Interviewer: The starting design is a nanobody aimed at a Methylobacterium protein annotated as argininosuccinate lyase, possibly just one domain of it.

Target: MLNTALRLAALAAIFAPGLALAQSKQDFTLVNRTGYQIDEVYVGPVSSSEWGKDVMGKDAIDDGESADISFQGGGGCKWDIRVVYNDGDAAEFHNVNLCDITKVSLFWNRKAGTTRAVAE

Starting nanobody: QVQLVESGGGLVQPGGSLRLSCAASGFTFDFYSMGWFRQDPGKEREFVAALSWKGDRSAYADSVKGRFTISRDNAKNTLYLQMNNPKPEDTAVYYCARLEMILRGGHPPQIDYWGQGTQVTVSS

The predicted pose of the binder on its target:
């Protein structure tokens, strides 16, 4: 039966067998504890002003859920993270050392009216 | 902006050789694993070969293994496909592709940018 590796729902659905699925030290889990739905996640290296594409695609991270983020390339340890909620509001976290942590938990700071990130 | 520009396609006789090049710009080339794909008219694109961002791991479709060699020159931001002993069934449009670097865990890396393609025709 077809597996995820053979799904060709979009132009970007084609993959390169034999290179994928290696664990990387930059891999991390993004945990949503904000009370709101996260629709989009972007991760970009601090050495580039360019965001990649939305890692979530069609999926979202509901409150209380998490998403595993995997790295299949170079880029070093320092990364920027951007999340976009379902109402279009966004938060960015810069210069995060993903080689030192495995989890980033997001909370809503009601006093500041902003997203707070805890890396662990 | 990301650009992938293939060159080196054309007509080749069976048993000959041809070298395809893919010039990359608009991104940090050596961060990304890259690949070659090909397409016959009316069919879906098929995997040919892929090469890791460092150039130290490669993968090939069974149909080209032992005949084609993928390589890269990170100083020149260029990906290559050396096509030795081509056969008529290798006739296709060949596409350079950049693999996504950051993705959901448990998902295979997908192609996030394609080149425009270069025609390779192997005479019968």
């Amino acid at each position: 039966m077809l597996n995820t590796a053979l799904r060709l729902a979009a132009l970007a659905a084609i993959f390169a067998p034999g290179l994928a699925l290696a664990q990387s030290k930059q891999d991390f889990t993004l945990v949503n504890r904000t009370g709101y739905q996260i629709d989009e996640v972007y991760v970009g290296p601090v050495s580039s002003s360019e965001w990649g594409k939305d890692v979530m695609g069609k999926d979202a991270i509901d409150d209380g859920e998490s998403a595993d983020i995997s790295f299949q390339g170079g880029g070093g340890c320092k990364w920027d993270i951007r999340v976009v909620y379902n109402d279009g509001d966004a938060a960015e976290f810069h210069n995060v050392n993903l080689c030192d942590i495995t989890k980033v938990s997001l909370f809503w700071n009601r006093k500041a009216g902003t997203t707070r990130a805890v890396a662990e | 902006q990301v650009q992938l520009v293939e060159s080196g396609g054309g007509l080749v006789q069976p048993g000959g050789s041809l070298r395809l090049s893919c010039a990359a710009s608009g991104f940090t080339f050596d961060f990304y694993s890259m690949g070659w794909f090909r397409q016959d008219p009316g069919k879906e694109r098929e995997f040919v070969a892929a090469l890791s961002w460092k150039g130290d791991r490669s993968a090939y479709a069974d149909s080209v293994k032992g005949r084609f060699t993928i390589s890269r020159d990170n100083a020149k931001n260029t990906l290559y496909l050396q096509m030795n002993n081509p056969k008529p069934e290798d006739t296709a449009v060949y596409y350079c592709a950049r693999l996504e670097m950051i993705l959901r865990g448990g998902h295979p890396p997908q192609i996030d940018y394609w080149g425009q393609g270069t025609q390779v025709t192997v005479s019968s």

How does it sit?

Designer: Every structure and binding effect here is a model's prediction, and none is an experimental result. Numbering runs sequentially along each chain, not by an antibody scheme.

The binder's CDR3 loop lies along a target strand and the loop after it, with M101, L103 and G105 making backbone hydrogen bonds to target Q72, S70 and D68. Binder E100 and R104 form salt bridges with target K53 and D59. F31 in CDR1 and W53 in CDR2 rest against the target's glycine run, G73 to G75, while the framework meets the stretch around target I14.

Interviewer: Binder L103, besides its backbone bond, lies against target S70 and Q72. Would L103Y make the binder better?

Designer: Probably, yes. Predicted binding improves, and L103Y becomes the template. Tyrosine keeps those contacts and adds target F71, while binder S33 gains a hydrogen bond to Q72. The broad ring likely covers the strand more fully than leucine.

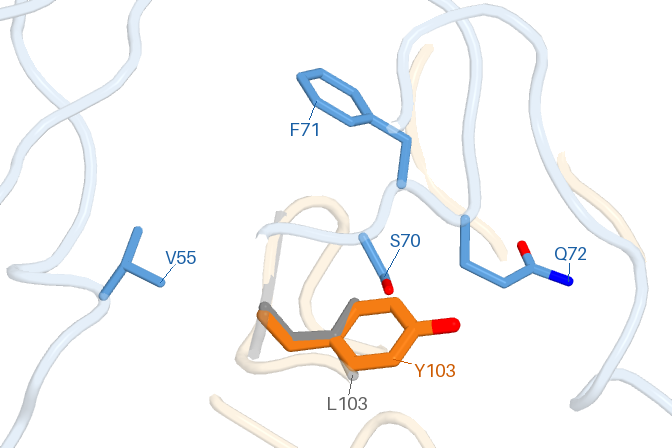
L103Y beside target S70, F71 and Q72, with the old side chain gray, the new one orange and the target blue. Each close-up shows one of several predicted models, with close polar atoms joined by dashes; the text goes by what most predictions agree on, which may be fewer bonds.

Interviewer: Y103 now spans target S70 to Q72. Should Y103P be avoided?

Designer: Yes, predicted binding drops sharply, and no reliable pose emerges. Proline lacks the backbone NH used in strand pairing, and it also gives up the aromatic surface.

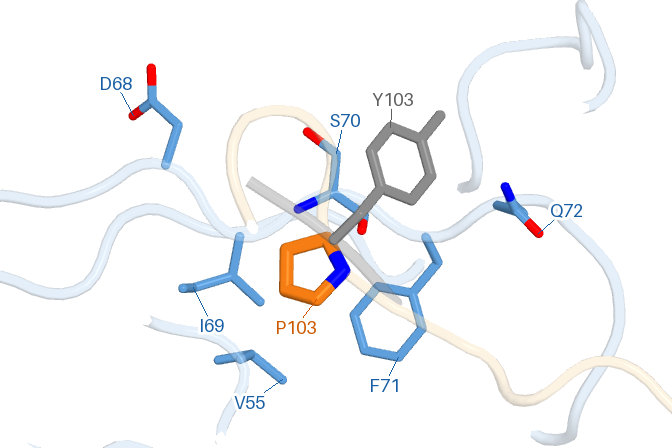
Y103P with the target segment from D68 to Q72.

Interviewer: Binder W53 leans on target G73 and G74. Does W53R give a better or a worse binder?

Designer: A much worse one, by prediction, with no dependable placement. Glycines leave their backbone exposed, and a flat ring probably fits against it better than a flexible, charged chain.

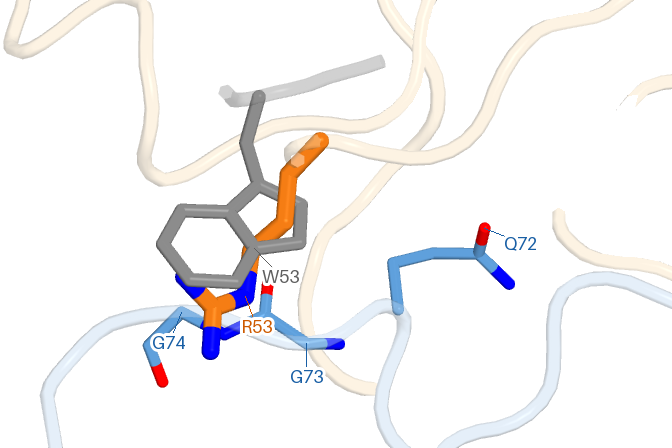
W53R near target Q72, G73 and G74.

Interviewer: Binder S33, in CDR1, hydrogen-bonds to target Q72. If I introduce S33Y, does binding go down?

Designer: Yes, it is expected to fall steeply, and the model cannot settle on a complex. Tyrosine may simply be too large for the space beside Q72.

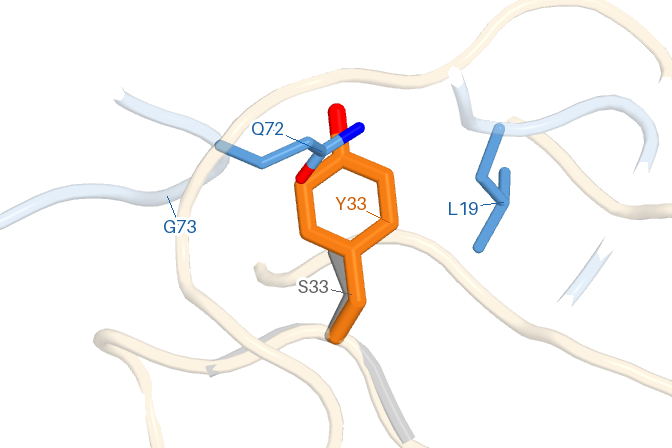
S33Y overlaid on the earlier pose, with target L19, Q72 and G73.

Interviewer: P109, in the binder's CDR3, contacts target A20 and Q72. Would P109L improve things?

Designer: Probably not; it looks far worse, with no convincing pose. Proline restricts the backbone, so it may be holding CDR3 in a shape that fits the target.

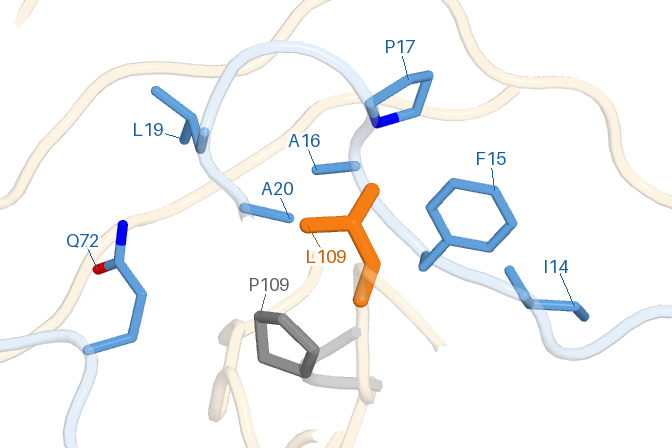
P109L overlaid on the earlier pose, with target F15, A20 and Q72.

Interviewer: Back to binder W53, over target G73 and G74. Should W53S be avoided?

Designer: Yes, computed binding falls heavily and the placement becomes uncertain. A small polar residue fares as poorly as a long charged one, which suggests the ring itself matters.

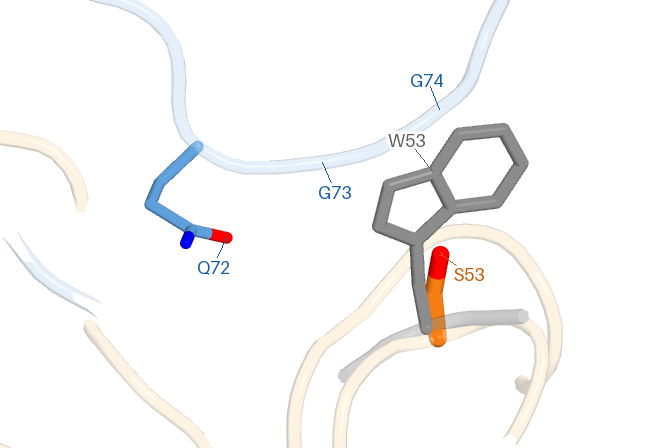
W53S overlaid on the earlier pose, with target G73 and G74.

Interviewer: Binder R104 touches target V55 and M56 and pairs with D59. Is R104K better or worse?

Designer: Neither; predicted binding stays comparable, and the template keeps arginine. Lysine loses V55 but retains M56 and the salt bridge. A positive charge on a long chain seems sufficient.

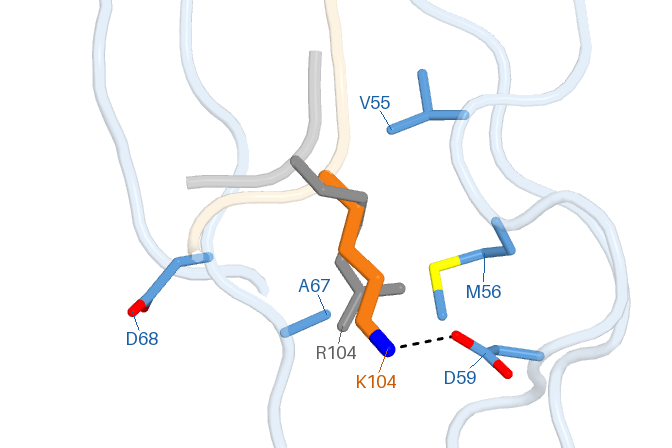
R104K with target V55, M56 and D59.

Interviewer: S52, in the binder's CDR2, only grazes target L19. If I introduce S52N, does binding go down?

Designer: No, it holds steady in the model, so the template stands. Asparagine brushes L19 just as lightly, and binder P109 loses its Q72 contact at no evident cost. A modest polar side chain appears to fit.

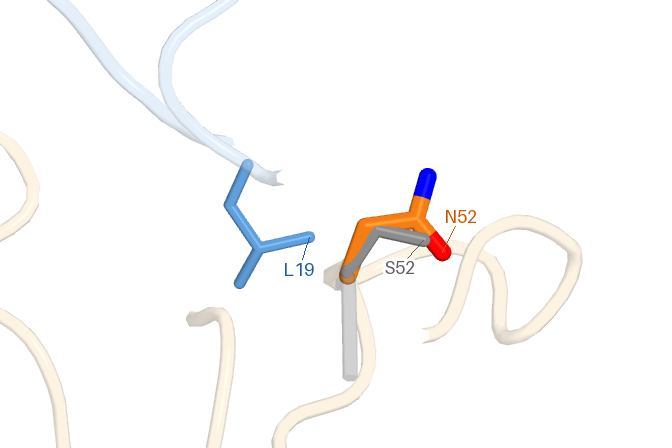
S52N beside target L19.

Interviewer: Binder I102 nestles against target V43, F71 and W79. Would I102A make the binder better?

Designer: Probably, yes. It is predicted to bind better, so the template becomes I102A/L103Y. Alanine keeps only F71. Elsewhere, binder M101 gains target P45, and binder D112 comes up against target K53 as E100 loses its salt bridge there. Giving up hydrophobic contact usually hurts, so perhaps the smaller residue lets the loop seat more comfortably.

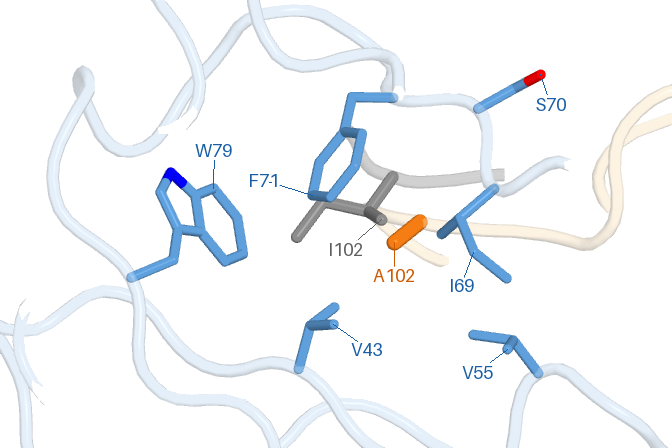
I102A with target V43, F71 and W79.

Interviewer: Binder S33 still has its hydrogen bond to target Q72. Should S33A be avoided?

Designer: Not necessarily; it is predicted to be neutral, and serine stays. Alanine rests against Q72, and binder F31 picks up target S48 and E50. Taken with the tyrosine result, this suggests small size matters more than the hydrogen bond.

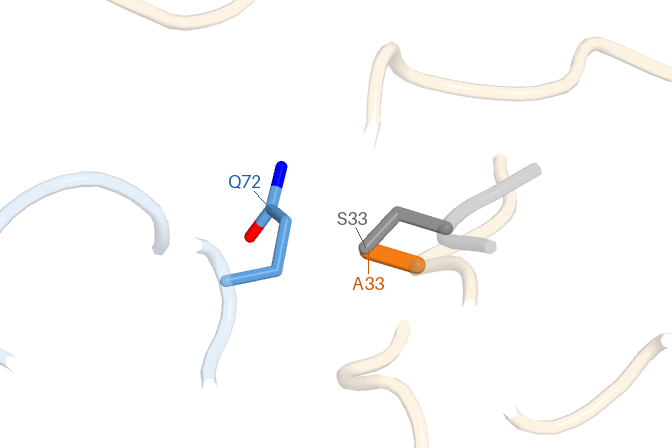
S33A beside target Q72.

Interviewer: Binder S58, in CDR2, has no consistent contact with the target. Is S58T better or worse?

Designer: Neither, according to the prediction, and it is not carried forward. Threonine just skims target G18 and L19, probably too lightly to matter.

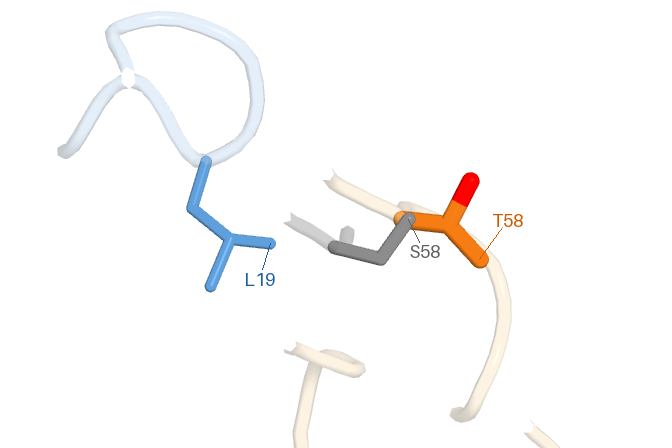
S58T near target L19.

Interviewer: Binder F31 sits against target P45 and G75. If I introduce F31L, does binding go down?

Designer: No, modelled binding is about level, and the template keeps phenylalanine. Leucine holds P45, trades G75 for E50 and G74, and makes a backbone hydrogen bond to G74. The site seems to accept a nonpolar side chain with or without a ring.

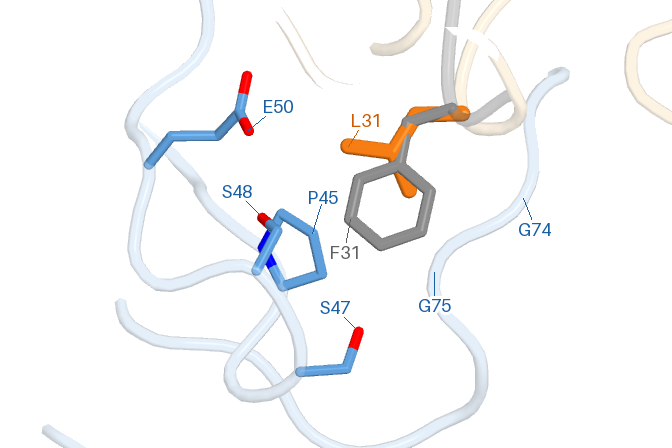
F31L with target P45, E50, G74 and G75.

Interviewer: Binder M101 lies on target P45 and W79, with its backbone bonded to Q72. Would M101R be an improvement?

Designer: Probably not; it looks much worse. Arginine keeps those contacts and adds G73, but the pose shifts. The likely difficulty is fitting a charged group into a nonpolar patch that suits methionine.

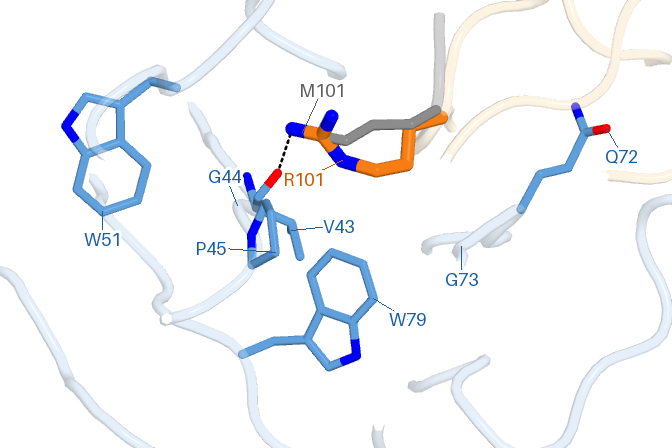
M101R with target P45, Q72, G73 and W79.

Interviewer: In this round's template, which carries A102, binder W53 still covers target G73 and G74. Should W53R be avoided here?

Designer: Yes, the predicted loss is again large. This time there is a pose: arginine contacts G74 and G75 and hydrogen-bonds to the G74 backbone, while binder F31 loses G75. The new bond apparently cannot replace the ring.

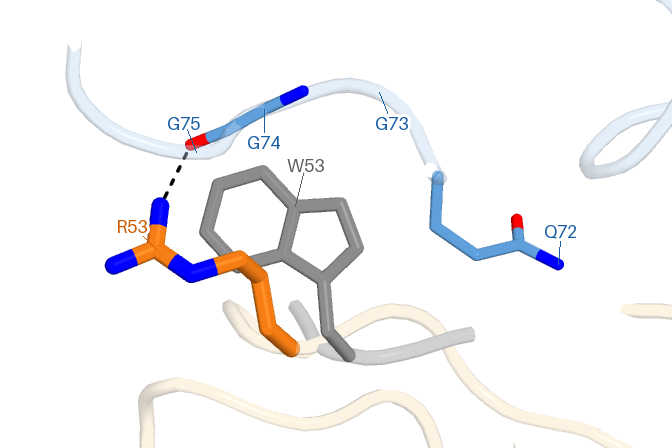
W53R with target G73, G74 and G75.

Interviewer: Binder Y103 remains on target S70, F71 and Q72. Does restoring leucine with Y103L give a better or a worse binder?

Designer: A far worse one in the prediction, with no trustworthy pose. Leucine did support a pose in the starting design, alongside I102. With alanine next door, the loop may depend more on tyrosine.

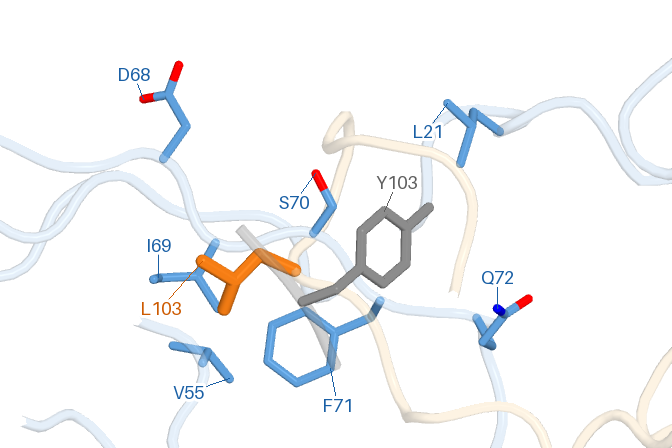
Y103L overlaid on the earlier pose, with target S70, F71 and Q72.

Interviewer: Binder S52 has only that slight touch on target L19. If I introduce S52I, does binding go down?

Designer: Yes, it is predicted to drop a long way. Yet isoleucine makes firmer contact with L19, and binder W53 gains a hydrogen bond to the G73 backbone, so the contacts don't explain it. Since asparagine was tolerated, a branched, hydrophobic residue may disturb CDR2.

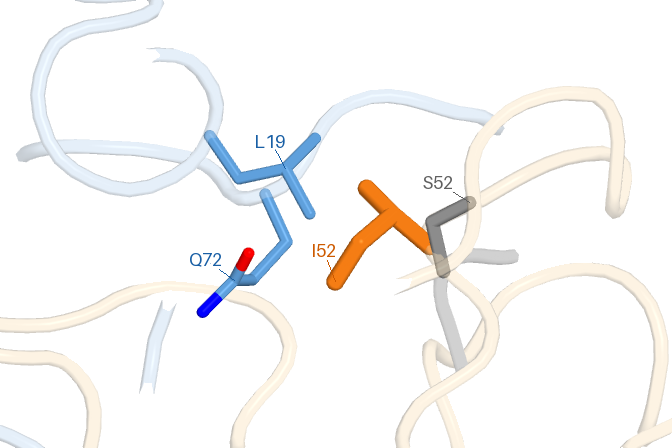
S52I with target L19 and Q72.

Interviewer: Take binder Y103 again, bonded to target S70 and covering F71 and Q72. Would Y103R make the binder better?

Designer: Probably not; it looks far worse, and the model finds no secure placement. Arginine could still make the backbone bond, so, as with leucine, the missing ring is the likely cause.

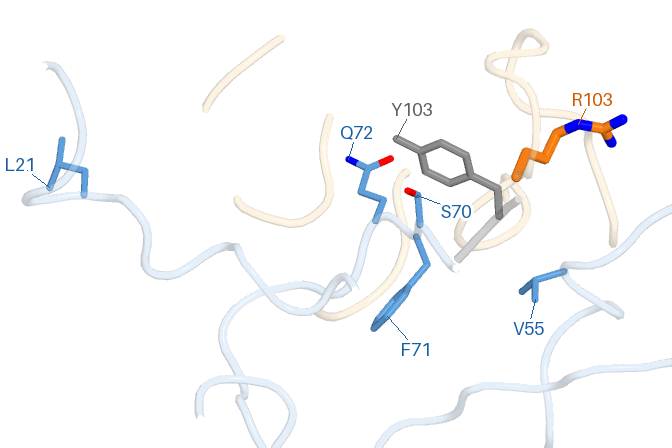
Y103R with target S70, F71 and Q72.

Interviewer: Binder P109 now makes only glancing contact with target F15 and Q72. Should P109T be avoided?

Designer: Yes, expected binding falls sharply, without a well-defined pose. Such light contacts hardly account for that. With leucine also faring badly, proline's role is probably to shape the loop.

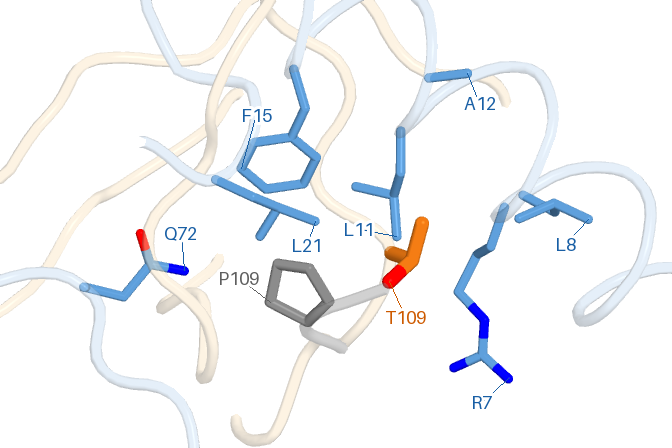
P109T overlaid on the earlier pose, with target F15 and Q72.

Interviewer: Which design comes out best overall?

Designer: I102A/L103Y. It is predicted to bind far better than the start, though confidence in its interface is only moderate.

Final sequence: QVQLVESGGGLVQPGGSLRLSCAASGFTFDFYSMGWFRQDPGKEREFVAALSWKGDRSAYADSVKGRFTISRDNAKNTLYLQMNNPKPEDTAVYYCARLEMAYRGGHPPQIDYWGQGTQVTVSS

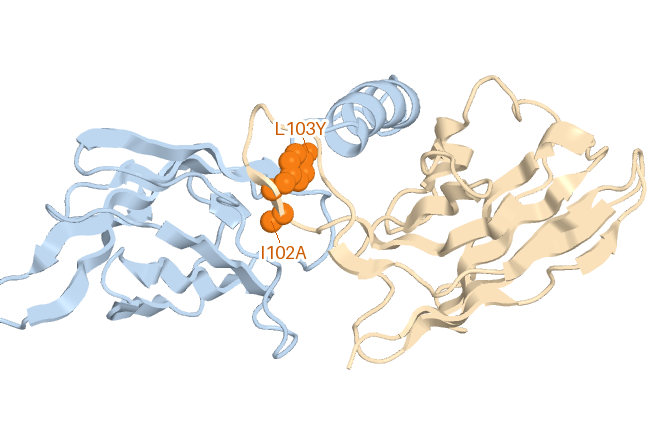
The whole final complex, with the target pale blue, the binder pale orange and the side chains changed by I102A/L103Y as orange spheres.

Interviewer: So what does this target want from a binder?

Designer: The predictions favor a CDR3 that pairs with the target backbone at D68, S70 and Q72. On the binder, that goes with methionine at 101 against target P45 and W79, a small residue at 102, and tyrosine at 103 across target S70 to Q72. Position 104 can be arginine or lysine, facing target D59.

Around that core, they favor tryptophan at binder position 53 over the glycines, proline at 109, serine or alanine at 33, and serine or asparagine at 52. Position 31 accepts phenylalanine or leucine, and 58 serine or threonine. They argue against arginine at 53, 101 or 103, a bulky ring at 33, isoleucine at 52, and giving up W53, Y103 or P109, even for a residue that brings new contacts.